# Substitutions in a minibinder against enoyl-CoA hydratase 1

A loop phenylalanine, with prolines close by, marks this binding site on bacterial enoyl-CoA hydratase 1. All structures and outcomes here are computed, with each interface assessed in a predicted complex rather than measured.

Target: MITLSGIDDIKARVGQELGVSDWVEVTQDDIDKFADATGDHQWIHVDVERAKDTPFGGTIAHGFYTLSLVPRLSYELYTIENVAFALNYGANRVRFPSPLKVGSKVRMRCTVANVEDVPGGIQLTTTCTFETEGGDKPVCVAETLTRVFSG

Starting 63-residue minibinder: RYYFFTEDNDELTWKWVEYAAKKEDDEGFAFLYSAFREYHPDSEYYGKVEEIAAKYEEEKRNR

Backbone model:
Amino acid sequence: MITLSGIDDIKARVGQELGVSDWVEVTQDDIDKFADATGDHQWIHVDVERAKDTPFGGTIAHGFYTLSLVPRLSYELYTIENVAFALNYGANRVRFPSPLKVGSKVRMRCTVANVEDVPGGIQLTTTCTFETEGGDKPVCVAETLTRVFSG
Amino acid sequence: RYYFFTEDNDELTWKWVEYAAKKEDDEGFAFLYSAFREYHPDSEYYGKVEEIAAKYEEEKRNR
Repeated sequence: MITLSGIDDIKARVGQELGVSDWVEVTQDDIDKFADATGDHQWIHVDVERAKDTPFGGTIAHGFYTLSLVPRLSYELYTIENVAFALNYGANRVRFPSPLKVGSKVRMRCTVANVEDVPGGIQLTTTCTFETEGGDKPVCVAETLTRVFSG
Repeated sequence: RYYFFTEDNDELTWKWVEYAAKKEDDEGFAFLYSAFREYHPDSEYYGKVEEIAAKYEEEKRNR
């Protein structure tokens, strides 16, 4: 856990890795809930028996399920203090290079990619890379945007 | 209907070419074979994909 204390501390971190989260198990129950919430019931995510017959050997998570883990896993890596507030503003490029098989474990690695001035604060760009146990290619790479305001 | 393709993983992509052929998914096979050849021309699996395609086209003609 890293404490980012104020805007100047955040700016000093450009190029630094903030950390790597603990492993999260990807469960079929959570993927089914995500499918229900979003309406995306494509069979590769929810039909366990049919998906076993594929080269994946089982169901896979939605790419957006993996991306949705960013806020949860960021809480393990850093906190922002001595600022007025921070917003989850958006994302730039997001890619899903490899499938995330249900039943595997995933973790998130974050690096401060950039910090730029905006009216009243900064925009922090973090590169979030999702890794699996034993996998050699990430399952998600996302540039996430946080806006931080000093007050 | 689901087709998996990635420009980042030739090994997984060739397995999906094989899967589409096995399932006689002509539309999926045509897409995946074309994509493999376009994005993975230097793959160690290129010869394997060509063998799959030759066998698939022969079998398709015999339907």

Each candidate makes substitutions in the parent sequence, the best binder so far. Residues belong to the binder unless described as the target's.

## Tyr2→Leu + Asp8→Asn + Leu12→Ala

What follows from shrinking two side chains and neutralizing a third?

Result: The candidate is predicted to bind far more weakly and has no reliable pose. Tyr2 and Leu12 both touch target Phe56 in the parent sequence, so lost nonpolar coverage may contribute.

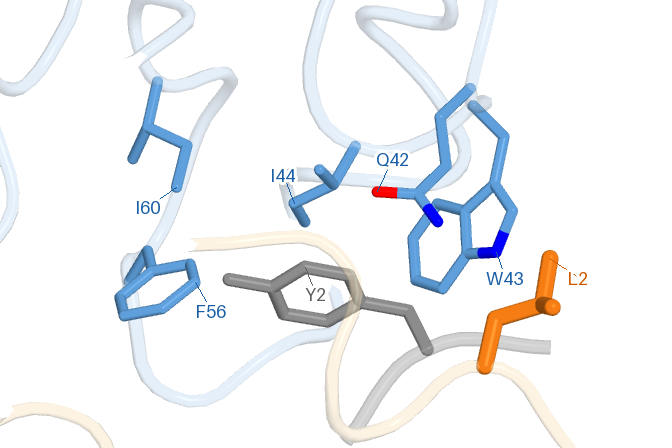
Tyr2→Leu near target Trp43 and Phe56, with the old side chain gray, the new orange and target residues blue. Only one of the repeated predictions is pictured each time, with dashes for its possible hydrogen bonds; some don't hold up in repeat predictions, and the text doesn't count them.

## Tyr2→Phe

Does this loop residue's hydroxyl matter?

Result: Predicted binding is about the same. Either ring lies against target Gln42, Trp43, Ile44 and Phe56, suggesting that the hydroxyl is dispensable.

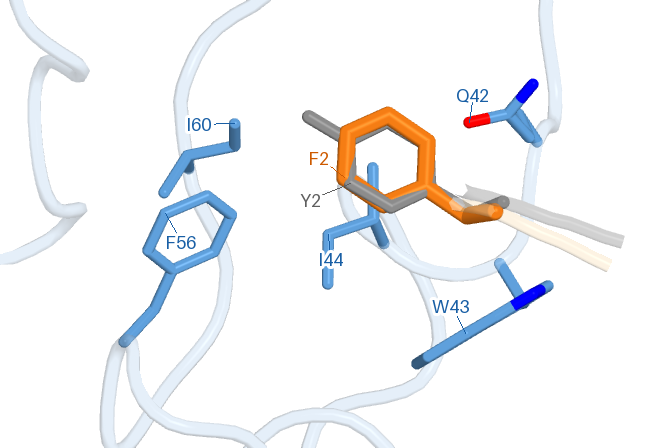
Tyr2→Phe beside target Gln42, Trp43, Ile44 and Phe56.

## Phe4→Ile + Leu12→Phe + Trp16→Tyr

What happens when the aromatic rings are redistributed?

Result: By the model, binding is far less likely, and placement becomes uncertain. All three original residues meet target Phe56, so reshaping them together may spoil the fit around its ring.

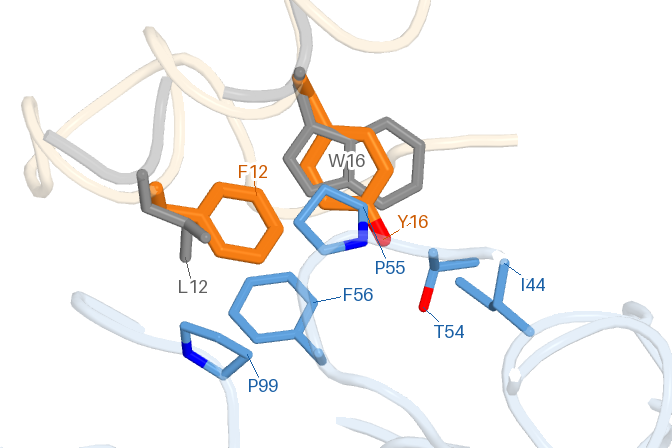
Trp16→Tyr + Leu12→Phe near target Pro55, Phe56 and Pro99.

## Thr6→Asn

How does an amide compare with a hydroxyl in this loop?

Result: The candidate is about as likely to bind, by the model. Position 6 shifts its hydrogen bond from the backbone of target Pro97 to that of target Phe96, while Asn9 takes up the former partner.

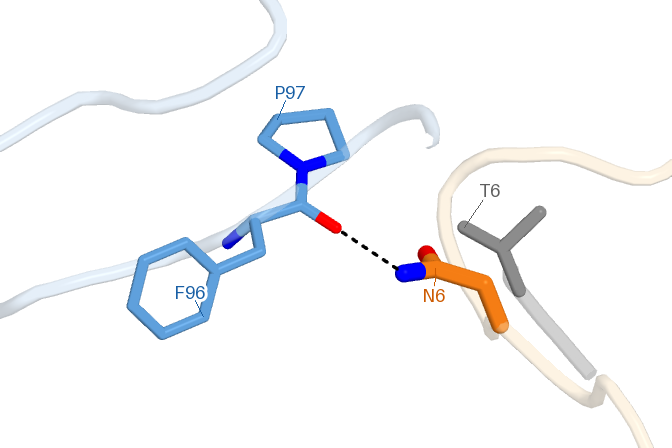
Thr6→Asn beside target Phe96 and Pro97.

## Arg1→Thr + Thr6→Ser + Leu12→His

What comes of smaller loop residues and a histidine in the first helix?

Result: Predicted binding barely moves. Position 12 loses target Phe56, and Lys15 and Tyr19 lose some packing. New hydrogen bonds from Asn9 to target Pro97 and Ser98 may compensate.

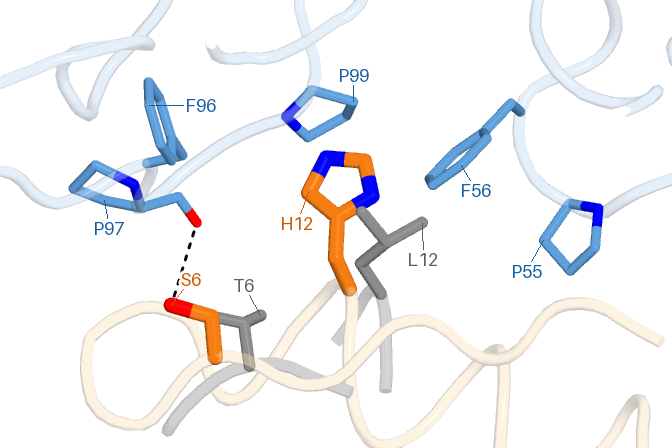
Leu12→His + Thr6→Ser near target Phe56, Pro97 and Pro99.

## Phe4→Leu + Asp8→Asn + Lys22→Arg

How do three fairly conservative substitutions add up?

Result: The design is predicted to bind more weakly, without a settled pose. Lys22 has no steady target partner, so likelier causes are losing Phe4's ring against target Phe56 and Pro99, or altering Asp8 beside target Pro97.

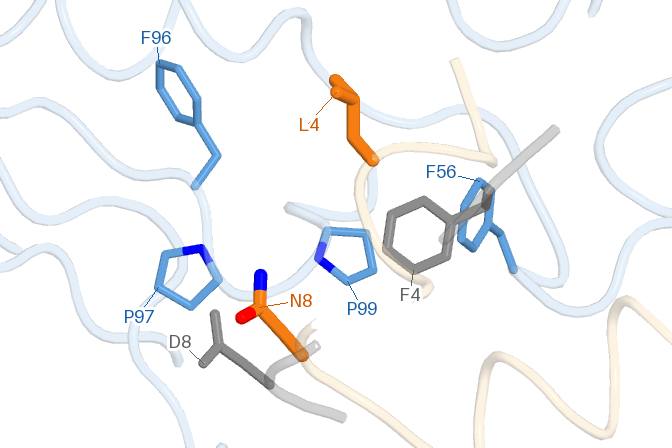
Asp8→Asn + Phe4→Leu near target Phe56, Pro97 and Pro99.

## Lys23→Asn

What does removing this helix charge do?

Result: Predicted binding is essentially unchanged. The salt bridge to target Asp53 disappears, as does Tyr19's packing there, so that ion pair appears to add little.

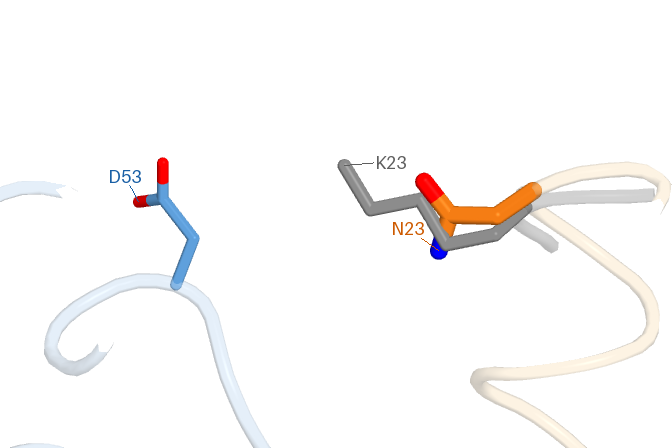
Lys23→Asn beside target Asp53.

## Arg1→Tyr + Tyr2→Ser + Tyr19→Trp

What if one ring moves to the terminus and another grows?

Result: The model makes binding less likely and cannot place the binder reliably. Serine probably cannot replace Tyr2 against target Trp43 and Ile44, though tryptophan may also fit poorly beside target Pro55.

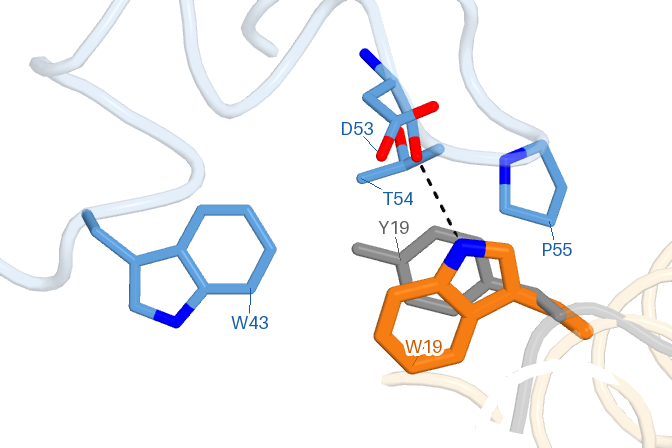
Tyr19→Trp near target Asp53, Thr54 and Pro55.

## Phe4→Val + Thr6→Leu + Trp16→Ile

How do branched aliphatic side chains fare here?

Result: This candidate is predicted to bind more weakly, and its pose is uncertain. It gives up two rings that touch target Phe56 and a polar residue beside target Pro97, suggesting that hydrophobicity alone is insufficient.

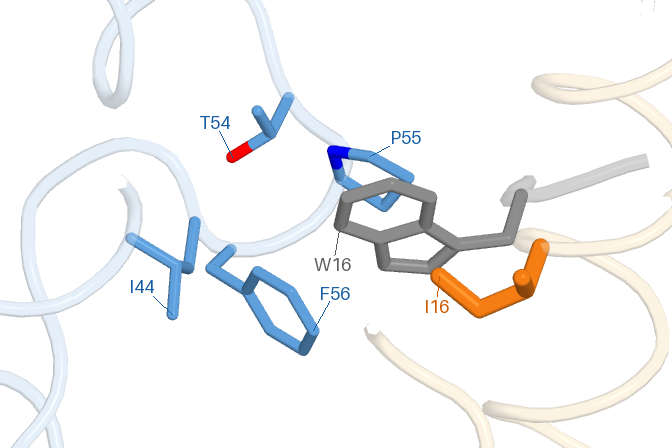
Trp16→Ile near target Thr54, Pro55 and Phe56.

## Arg1→Ala + Glu7→Phe + Tyr19→Arg

What if the loop loses charges and the helix gains one?

Result: Binding is far less likely, by the model, with no dependable pose. Arg1 and Glu7 only graze the target, so suspicion falls on losing Tyr19's ring against target Asp53, Thr54 and Pro55.

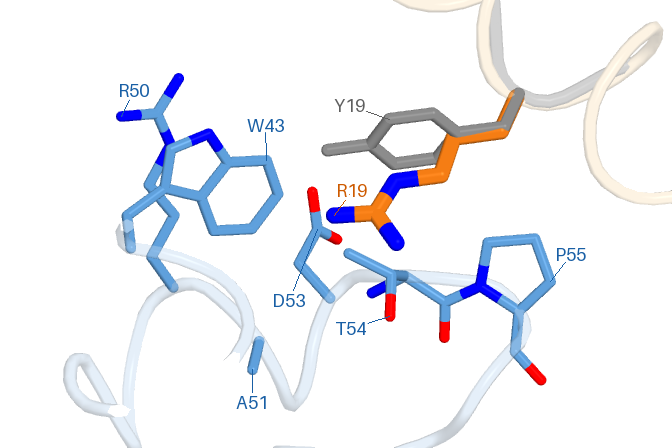
Tyr19→Arg, overlaid on the earlier pose, near target Asp53, Thr54 and Pro55.

## Asp8→Met + Leu12→Glu + Tyr19→Val

What follows when an acid moves into the helix and position 19 shrinks?

Result: The design is predicted to bind far more weakly, and its contacts are unresolved. A carboxylate may be costly beside nonpolar target Phe56 and Pro99, while valine offers target Pro55 less surface than tyrosine.

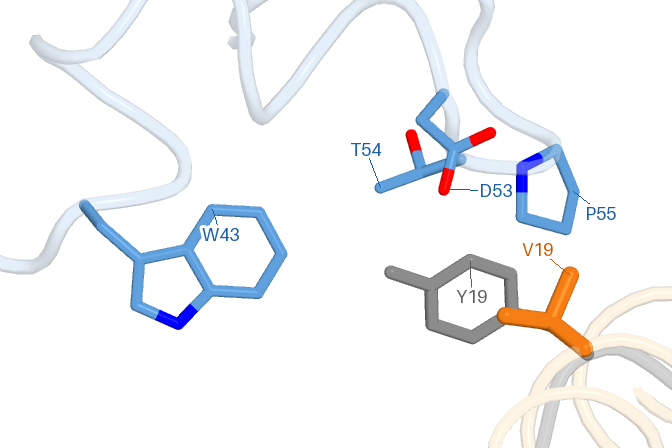
Tyr19→Val, overlaid on the earlier pose, near target Thr54 and Pro55.

## Trp16→Ser

How does a small polar residue serve at this helix position?

Result: The candidate is far less likely to bind, by the model, and finds no clear pose. Trp16 covers target Thr54, Pro55 and Phe56, and this lone substitution suggests that its broad indole is an anchor.

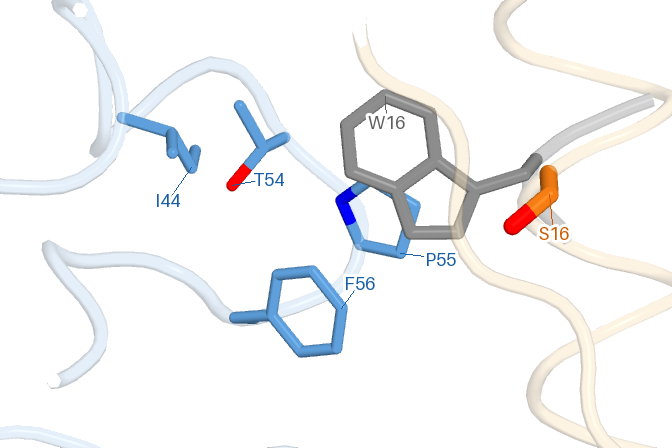
Trp16→Ser beside target Thr54, Pro55 and Phe56.

## Leu12→Trp

How does a large aromatic residue serve one turn earlier?

Result: The design is predicted to bind more tightly and becomes the parent sequence. Trp12 keeps target Phe56 and Pro99 and reaches target Pro55 and Lys101, plausibly because its flat face suits proline rings and spans both loops. Elsewhere, Asn9 gains hydrogen bonds and Phe4 meets target Ile44, while Tyr2 loses packing.

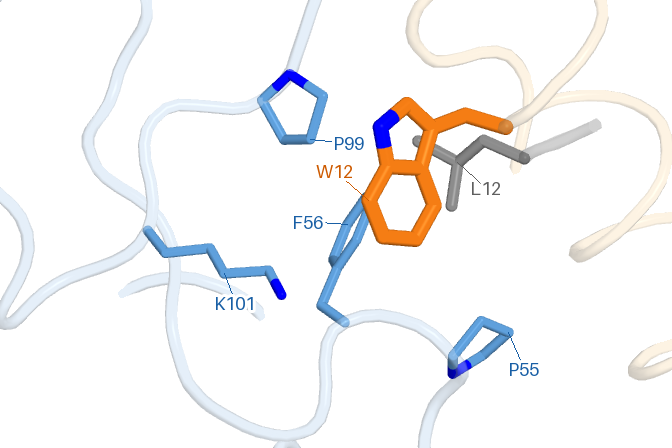
Leu12→Trp among target Pro55, Phe56, Pro99 and Lys101.

## Phe5→Tyr + Asp10→Leu + Lys23→Glu

What do an added hydroxyl, a removed acid and a reversed charge do?

Result: Much weaker binding is predicted, with no trustworthy pose. Phe5 nestles against target Phe56 and Phe96 through Pro99, where a hydroxyl may not fit. Glu23 could also repel target Asp53.

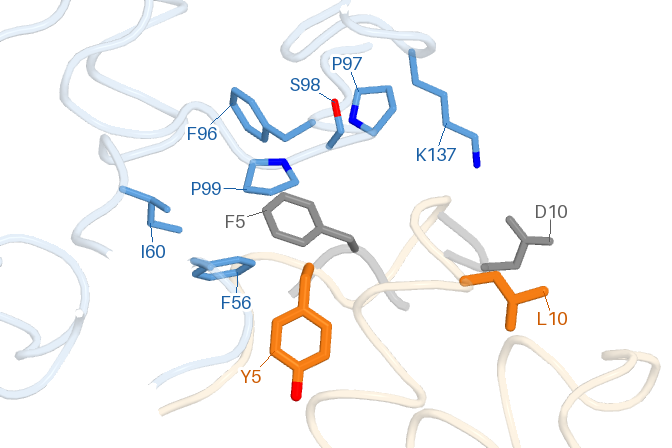
Phe5→Tyr + Asp10→Leu near target Phe56, Phe96, Pro99 and Lys137.

## Asp8→Gln + Trp16→Ala + Tyr19→Asp

What if a loop side chain lengthens while two in the helix shorten?

Result: By the model, this candidate is far less likely to bind, and its position is unclear. Two rings covering target Thr54 and Pro55 are gone, consistent with the cost of Trp16→Ser.

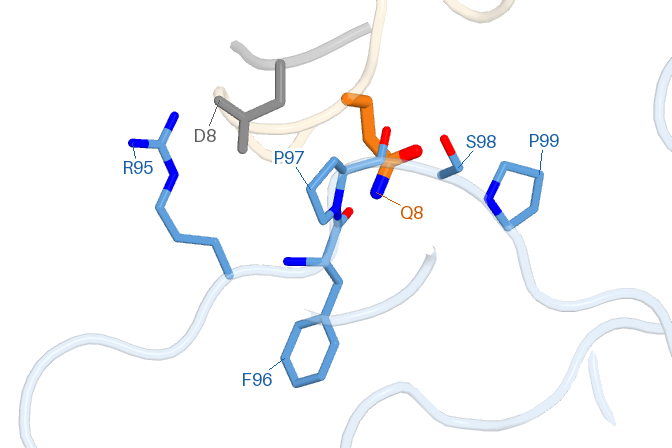
Asp8→Gln, overlaid on the earlier pose, near target Arg95 and Pro97.

## Asp8→Glu + Trp12→Ile + Lys15→Leu

How does a longer acid combine with two aliphatic helix residues?

Result: The design is predicted to bind far more weakly and cannot be placed with confidence. Trp12 and Lys15 both touch target Pro55 in the parent sequence, and isoleucine probably lacks the indole's reach.

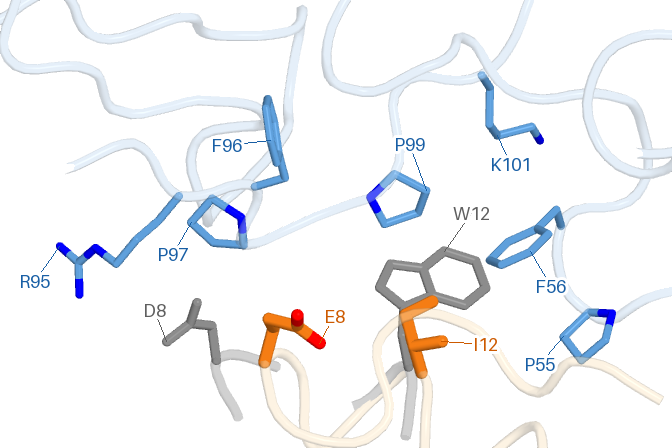
Trp12→Ile + Asp8→Glu near target Pro55, Phe56, Arg95 and Pro99.

## Glu7→Ile

What happens when this loop acid turns nonpolar?

Result: Binding is less likely, by the model. Glu7 only brushes target Arg95, and Ile7 has no steady partner. Asp8 loses its backbone hydrogen bond to target Lys137 while Phe4 gains packing, so the cost may be indirect.

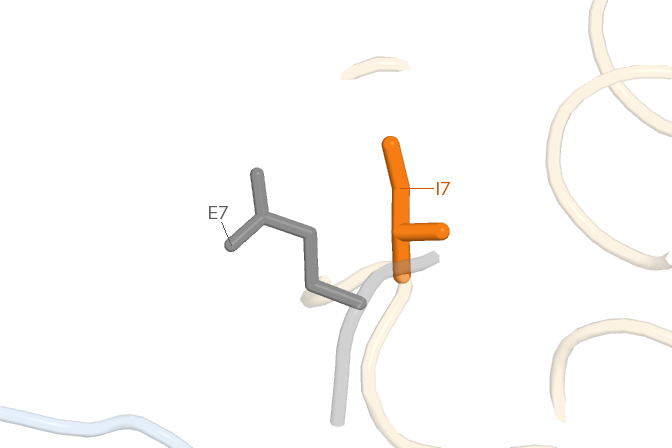
Glu7→Ile, with the old binder overlaid on the new pose and no target residue close enough to draw.

## Phe4→Tyr + Asp8→Glu + Tyr19→His

How does a longer acid combine with two altered rings?

Result: This candidate is predicted to bind more tightly and becomes the parent sequence. Glu8 trades the backbone bond to target Lys137 for a salt bridge with target Arg95, plausibly through its extra reach. Tyr4 exchanges target Ile44 for Pro99, Tyr2 regains packing, and His19 keeps only target Pro55. No substitution can be credited alone.

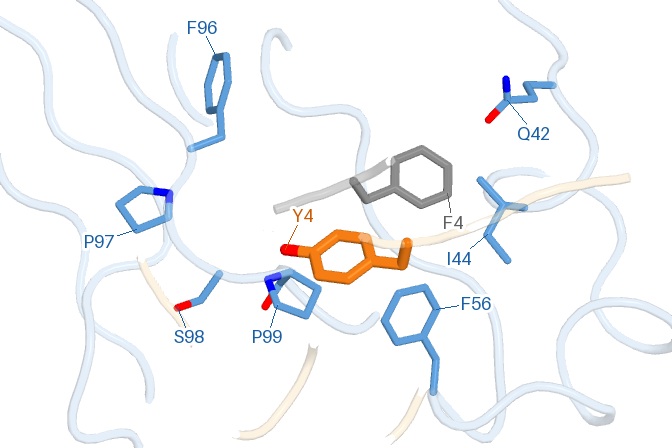
Phe4→Tyr near target Ile44, Phe56 and Pro99.

## Arg1→Ser + Tyr2→Phe + His19→Tyr

What comes of trimming two terminal side chains and returning position 19 to tyrosine?

Result: Tighter binding is predicted, and all three substitutions are kept. Tyr19 lies against target Asp53, Thr54 and Pro55 and hydrogen bonds to that aspartate's backbone and side chain. This may explain the gain, since Phe2 keeps the same partners and Ser1 only skims target Gln42, but it is not tested alone.

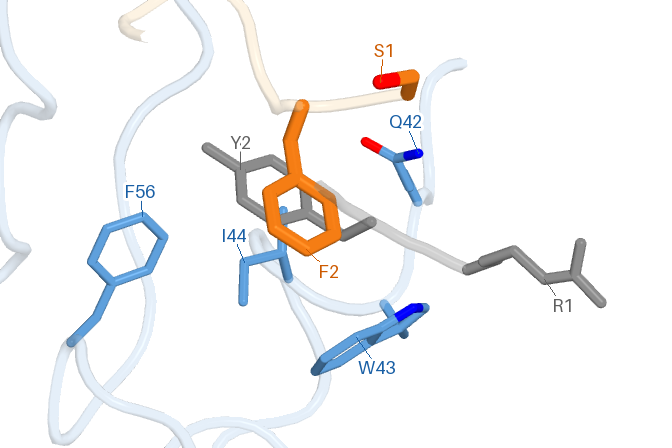
Tyr2→Phe + Arg1→Ser near target Gln42, Trp43, Ile44 and Phe56, with the old binder overlaid on the new pose.

## The resulting design

The best design carries Arg1→Ser + Tyr2→Phe + Phe4→Tyr + Asp8→Glu + Leu12→Trp. It is predicted to bind far more tightly than the start, with a confidently modelled interface.

Final sequence: SFYYFTEENDEWTWKWVEYAAKKEDDEGFAFLYSAFREYHPDSEYYGKVEEIAAKYEEEKRNR

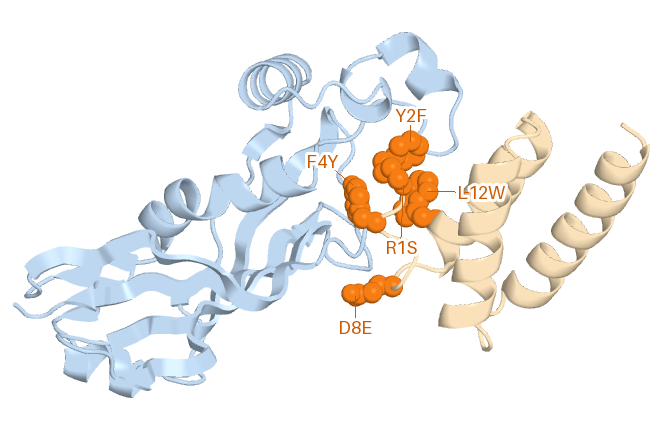
The final complex, with the target pale blue, the binder pale orange and side chains that differ from the start as orange spheres.

## What this target wants

The predictions favor aromatic coverage of target Pro55, Phe56 and Pro99. The clearest evidence supports tryptophan at helix positions 12 and 16. In the loop, Phe2 covers target Trp43 and Ile44, Tyr4 meets target Ile60, Phe96 and Pro99, and Phe5 touches target Phe56 and Pro99.

Around this core, the favored design has polar pairings: Glu8 with target Arg95, Asn9 with target Ser98, and Tyr19 with target Asp53. Position 6 tolerates small polar residues, and Lys23's salt bridge appears optional.

The predictions argue against shrinking Trp16 or replacing Glu7 with isoleucine. They also disfavor nonaromatic residues at positions 2, 4 and 19, and alanine, glutamate or isoleucine at 12, although that evidence comes only from combined substitutions.